# Designing a minibinder for arsenate reductase ArsC

The target is the arsenate reductase ArsC from an Armatimonadota bacterium, and the binder is a 72-residue miniprotein.

Target sequence: MEDDKRRLLSGLNVRVRILVLCSGNVARSQMLAGFLRQRAPEGVEVYSAGTKPEARLWPPVVEAMREVGVDLSQERPKGIEAVDGLRFDYVISVCDAAKEACPIWPDPETVRLHRSFPDPRSAENGEKAVRAVRDELRKWADELAATLFAASQKPRAPE

Starting binder: QEVDLEEEMEKFLKELAEKRGGLVLVRNKNGKVIAMYSPKNKSFAIGQRPPFEKIPKEELEKFKKEVLKLLQ

Computed backbone of the complex, before any changes:
């Protein structure tokens, strides 16, 4: 009861809510969500989830993100059920599997974004691969923040 | 004839971005992004659709017209 009430009250000030999806919620989605949260002003909430969540974040991800000032040490992989009941303005899939498994959200105003990144755990040198994927996600997060975070406050250009 | 909505809209938005020289960004009245193609990041957005949705070609052309109207 109190937790449900607190969740509802925190939502009253939310202007933009974003969900980042991948399969395991242990690498790509955690990194992108971390970069987006780092950039998020008040009123912007960023969540991540997995379509097939695994048990824990992949340790090289936590280290690679720490190197660039993002602390993921308290993050846990979670399934889509962990965000059940939340309304999202944007759902971002970062792998083809998550795009294929992505459910239709109840809110028809939800907008889907997609950009596929390689799974760094599949690479021969995973630690090098995770840093390469991290750097690409960081660069993309700058664009996403510049475009998605002000969406409700930037009217369409008039003609 | 039916076509893949996402494949065709991504091609369309990419061609628009090439023609216009950069990011194509379409917002509704409230400023929410509803269509986007970024050549720099090769990222793509449209409204919510099932993945791999097939639609009649005539319906695809209506979506393209709606996007072009909003870009004006």
């Amino acid at each position: 009861m109190e937790d449900d009430k607190r969740r509802l009250l925190s939502g009253l000030n939310v202007r933009v809510r974003i969900l980042v999806l991948c399969s395991g919620n242990v690498a790509r989605s955690q990194m992108l969500a971390g970069f987006l949260r780092q950039r998020a002003p008040e009123g912007v909430e960023v969540y991540s989830a997995g379509t097939k969540p695994e048990a824990r974040l992949w340790p090289p991800v936590v280290e690679a993100m720490r190197e660039v000032g993002v602390d993921l040490s308290q993050e846990r992989p979670k399934g889509i059920e962990a965000v059940d009941g939340l309304r999202f303005d944007y759902v971002i899939s970062v792998c083809d599997a998550a795009k294929e498994a992505c459910p239709i959200w109840p809110d028809p105003e939800t907008v889907r974004l997609h950009r596929s990144f390689p799974d760094p755990r599949s690479a021969e040198n995973g630690e090098k691969a995770v840093r390469a994927v991290r750097d690409e996600l960081r660069k993309w997060a700058d664009e996403l923040a510049a475009t998605l975070f002000a969406a409700s406050q930037k009217p369409r250009a008039p003609e | 004839q039916e076509v893949d909505l996402e494949e065709e809209m991504e091609k369309f938005l990419k061609e628009l971005a090439e023609k216009r020289g950069g990011l194509v960004l379409v917002r509704n009245k409230n400023g929410k992004v509803i269509a986007m193609y970024s050549p720099k990041n090769k990222s793509f957005a449209i409204g919510q659709r099932p993945p791999f949705e097939k639609i009649p070609k005539e319906e695809l052309e209506k979506f393209k017209k709606e996007v072009l109207k909003l870009l004006q």

The site centres on the target's V111–R115 strand, flanked by loops, Y90, K99 and the helical stretch from W140 to L148. The binder lays its third strand alongside, pairing the backbones of its F44 and I46 with the target's H114 and R112.

All structures and binding outcomes here are computed, with nothing measured. Each candidate makes one or more swaps in the running best, which begins as the starting binder.

## G31D

Is the G31D candidate predicted to bind more strongly than the running best?

No, it comes out about equivalent. The binder's loop residue G31 only grazes the target's A151, S152 and K154, and aspartate likewise just brushes A150 and A151. This fringe position probably has room for a charge but little use for one. The swap is left behind.

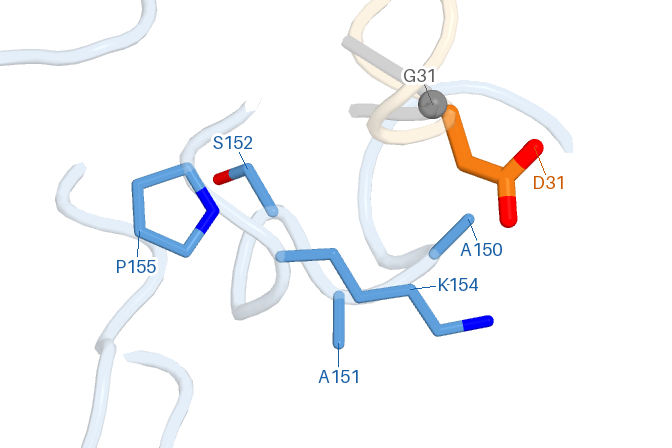
G31D near the target's A150, A151, S152 and K154, with the old side chain gray, the new one orange and target residues blue. Here and below, any dashes link polar atoms that lie close in one sampled model; only those that persist from model to model count as bonds in the text.

## F44Y

Assume F44Y is introduced. Is binding predicted to drop?

No, it is predicted to rise sharply. On the binder's third strand, F44 pairs with the target's H114 through the backbone. Tyrosine keeps that pairing, rests against H114 and hydrogen-bonds to the target's K99. A ring with a polar tip seems to suit these polar neighbours. Elsewhere, the binder's K40 gains a salt bridge to the target's E143, while its E6 loses one to K99. This candidate becomes the running best.

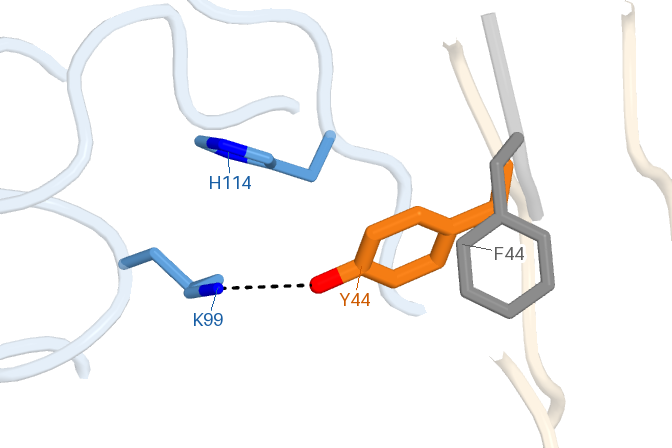
F44Y with the target's K99 and H114.

## V33D + Q48S

After V33D + Q48S, does the binder hold the target more or less avidly?

Far less avidly, the prediction says, and no reliable binding position emerges. The binder's loop residue V33 nestles against the target's Y90 and L148, an oily setting for a charged aspartate. Its Q48, in another loop, hydrogen-bonds to the backbone of the target's W105 and D107, which serine may be too short to reach. Either swap could be responsible, and neither is kept.

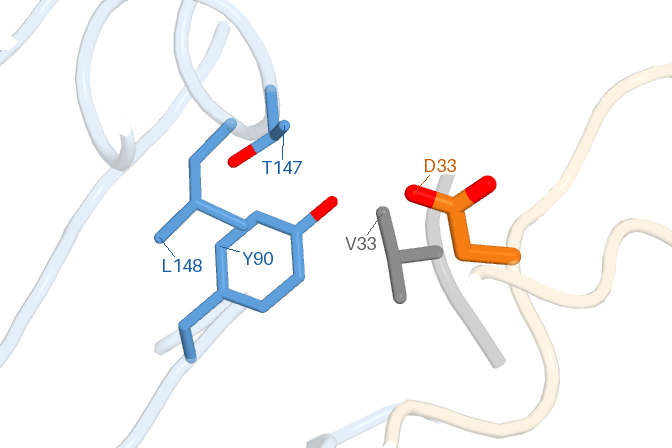
V33D, laid onto the earlier pose, with the target's Y90, T147 and L148.

## E6P

What verdict does the prediction give E6P for binding?

Strongly unfavourable, with the binder's placement left uncertain. E6, in the binder's first helix, forms a salt bridge with the target's R112 and lies against K99. Proline removes a negative charge from this positive patch and may also disturb the helix. Glutamate stays.

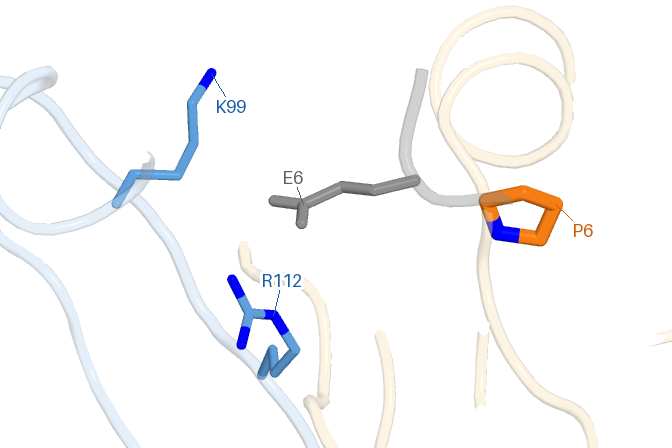
E6P, laid onto the earlier pose, with the target's K99 and R112.

## I46Q

Is the I46Q candidate a stronger predicted binder than the running best?

No, it is much weaker and has no dependable docking position. The binder's I46 meets the target's R112 through backbone pairing, which glutamine could in principle keep. Isoleucine, hydrophobic and branched close to the backbone, may help hold the third strand in shape. The swap is dropped.

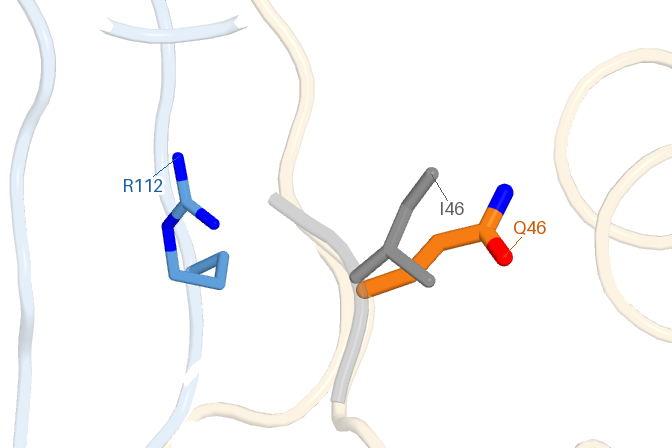
I46Q with the target's R112.

## N41I

Suppose N41I is made. Is binding expected to fall?

Yes, steeply, and the complex can no longer be modelled with confidence. From a binder loop, N41 hydrogen-bonds to the target's R115 and E143. Its amide can both donate and accept hydrogen bonds, whereas isoleucine's side chain does neither, a likely mismatch for these charged partners. Asparagine remains.

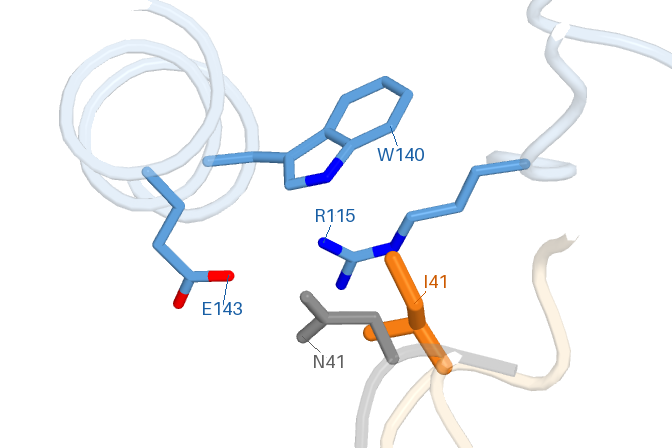
N41I, laid onto the earlier pose, with the target's R115, W140 and E143.

## K29Q + F52W

With K29Q + F52W, is the modelled binding more or less avid?

Much less avid. Both sit in binder loops, and position 29 has no lasting target contact as either residue. F52 lies against the target's I104 and R112, while tryptophan retains only I104. The larger ring may fit poorly, though an indirect effect of K29Q cannot be excluded. Both are set aside.

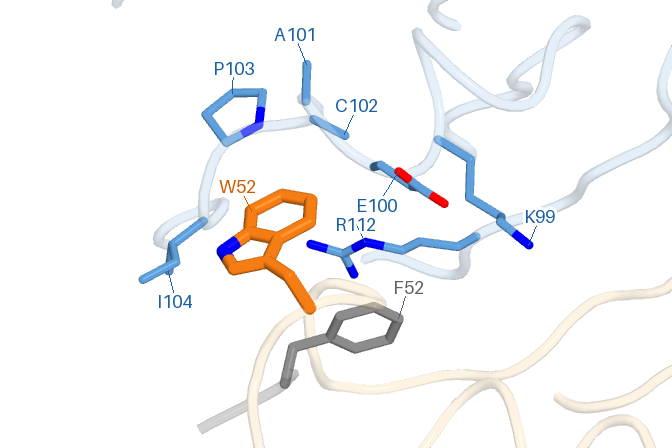
F52W, with the old binder laid onto the new pose, near the target's K99–I104 and R112.

## K32Q

How does K32Q fare for predicted binding?

Very unfavourably, with no trustworthy arrangement of the two chains. The binder's loop residue K32 forms a salt bridge with the target's D89, leans on Y90 and hydrogen-bonds to the backbone of E109. Glutamine is shorter and neutral, so charge and reach probably matter here. Lysine is retained.

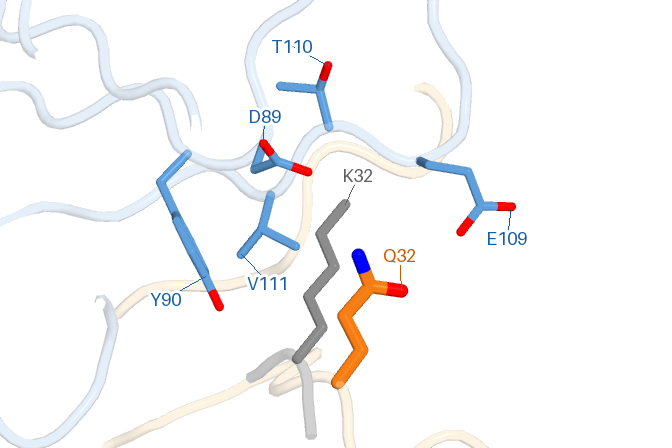
K32Q, laid onto the earlier pose, with the target's D89, Y90 and E109–V111.

## I34E

Does the I34E candidate outdo the running best in computed binding?

No, it is far weaker, and where it would sit is unclear. I34, on the binder's second strand, only skims the target's V111, so lost contact hardly explains the drop. Glutamate may unsettle the binder's own fold or bring charge too near a hydrophobic surface. It is not carried forward.

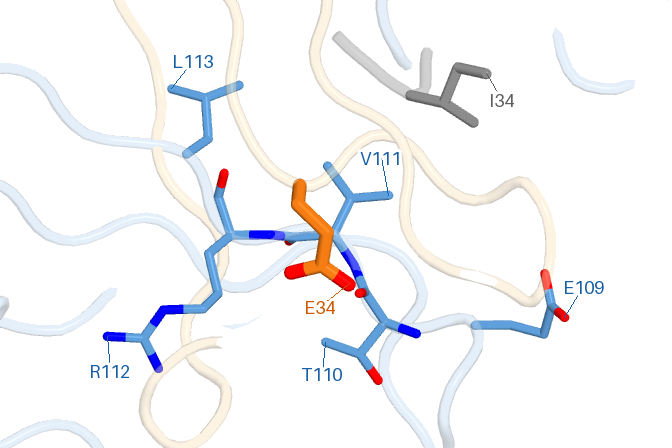
I34E, laid onto the earlier pose, with the target's E109–L113.

## L23K

Assume L23K is introduced. Is binding predicted to drop?

No, it is predicted to rise. The binder's loop residue L23 makes no consistent target contact, and lysine only just reaches the target's T147. That says little about the gain, though a positive charge may suit a helix that also carries the target's E143. This candidate is the new running best.

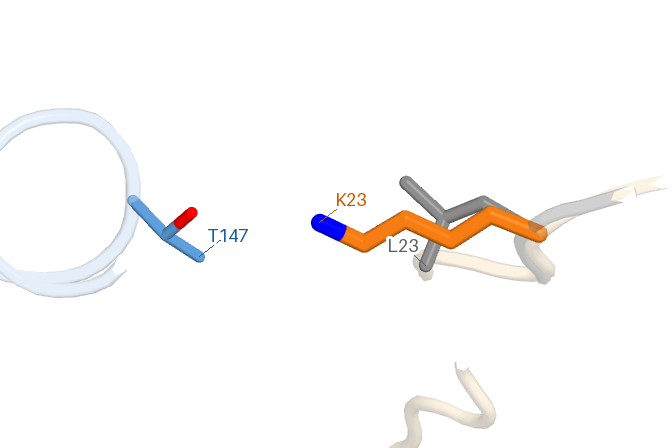
L23K with the target's T147.

## A45Q + F52Y

After A45Q + F52Y, does the binder grip more or less avidly?

Far less avidly in the prediction, and it shifts on the target. A45, on the binder's third strand, sits against the target's L113, whereas glutamine meets V111. The binder's loop residue 52 leaves the target's I104 and P108 and, as tyrosine, hydrogen-bonds to E100. Salt bridges to the target's R112 and E143 disappear, while one to K99 forms. Crowding at 45 or the new hydroxyl at 52 could drive the shift. Neither swap is kept.

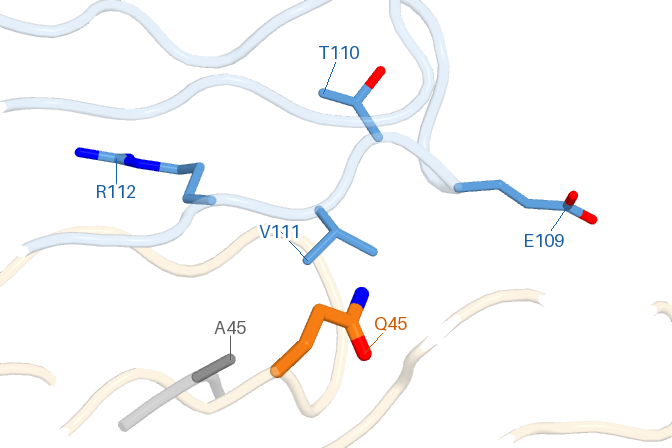
A45Q, with the old binder laid onto the new pose, beside the target's E109–R112.

## I46L

What is the computed verdict on I46L for binding?

Strongly unfavourable. Leucine preserves the third strand's backbone pairing with the target's R112, and the small contact changes elsewhere do not account for the loss. Since glutamine also fares badly here, hydrophobicity alone seems insufficient, and isoleucine's strand-favouring shape may be what counts. The running best stands.

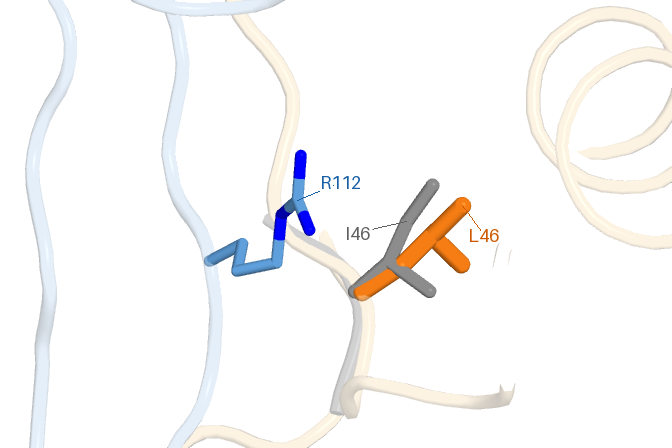
I46L with the target's R112.

## L25Y + Y44N

Is the L25Y + Y44N candidate predicted to be stronger than the running best?

No, it is much weaker, without a credible bound position. L25, on the binder's first strand, touches the target's T147, where tyrosine may be too bulky. Asparagine at binder position 44 removes the ring that lies against the target's H114. Their effects cannot be separated, and both are discarded.

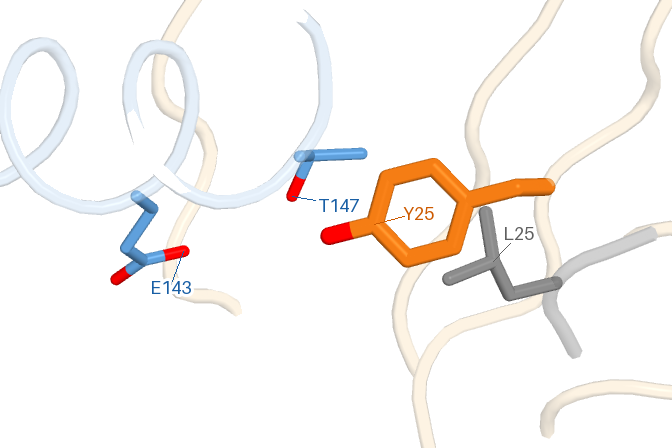
L25Y, laid onto the earlier pose, with the target's E143 and T147.

## S43A

Suppose S43A is made. Is binding expected to fall?

No, it is expected to stay about level. On the binder's third strand, serine and alanine both rest against the target's R115, suggesting that the hydroxyl is dispensable in this design. The running best is unchanged.

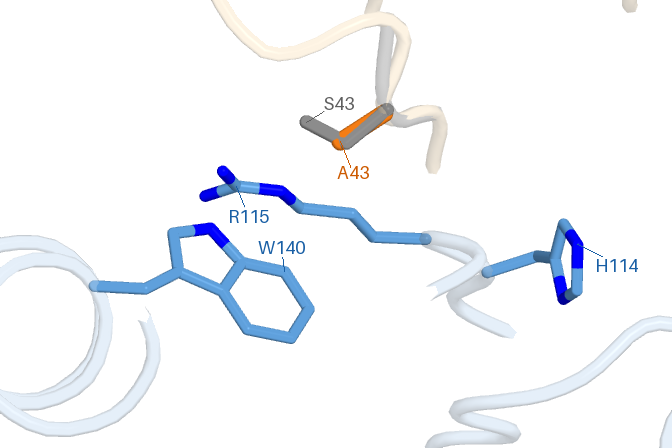
S43A with the target's H114, R115 and W140.

## L25V

With L25V, is the modelled binding more or less avid?

Apparently neither. Valine keeps the first strand's contact with the target's T147. The binder's K23 gains a salt bridge to the target's E143 and a hydrogen bond to T147, while its K40 loses the bridge to E143 and its N41 loses a hydrogen bond to R115. These changes may cancel out. Leucine stays.

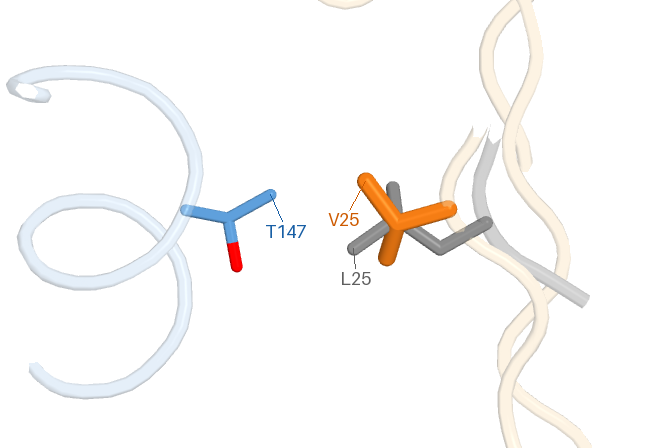
L25V with the target's T147.

## S43A + G47P

What verdict does the prediction give S43A + G47P?

Favourable; binding goes up. Both lie on the binder's third strand, where A43 still meets the target's R115. G47 grazes the target's T110 and V111, proline just T110, and the binder's R49 now leans on the target's I104. As S43A alone is neutral, the gain points to G47P, by itself or in concert with alanine. Proline may stiffen the strand's end in a useful shape. Both swaps are kept.

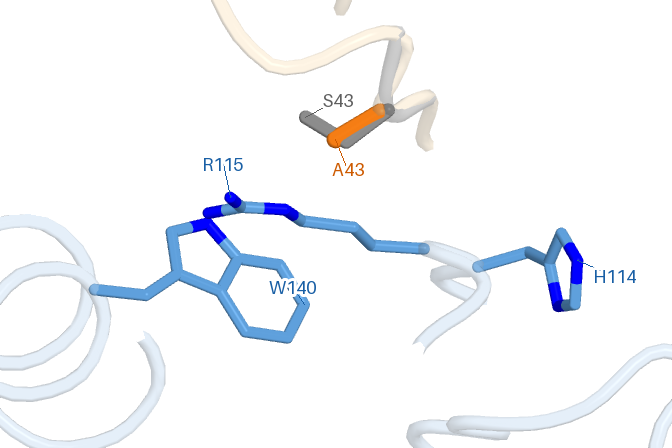
S43A from the paired swap, with the target's H114, R115 and W140.

## The resulting binder

The overall best carries L23K + S43A + F44Y + G47P. It is predicted to bind far better than the start, with a confidently modelled interface.

Final binder: QEVDLEEEMEKFLKELAEKRGGKVLVRNKNGKVIAMYSPKNKAYAIPQRPPFEKIPKEELEKFKKEVLKLLQ

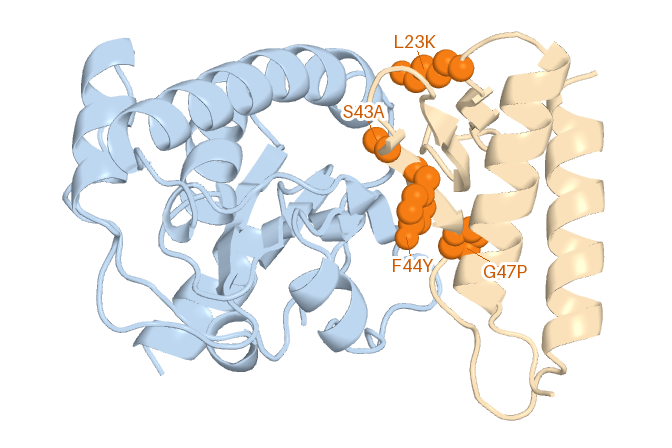
The final complex, with the target pale blue, the binder pale orange and side chains that differ from the start as orange spheres.

## What does this target want from a binder?

The predictions favor a strand paired with the target's R112 and H114. Along it, binder position 44 does best with tyrosine, which keeps its contact with H114 in the final model, though not its hydrogen bond to K99. Position 46 wants isoleucine, 43 accepts serine or alanine, and proline at 47 appears helpful alongside A43.

Around that strand, they favor matched polar partners: the binder's acidic E6 at the target's R112, its basic K32 at D89, and its N41 amide at R115 and E143. Lysine also beats leucine at binder position 23, and leucine or valine serves at 25.

The binder's V33, A45, Q48 and F52 seem worth preserving, though they are changed only in paired swaps. The predictions argue against proline at 6, charge at 34, losing the charge at 32 or the amide at 41, and even a conservative leucine at 46.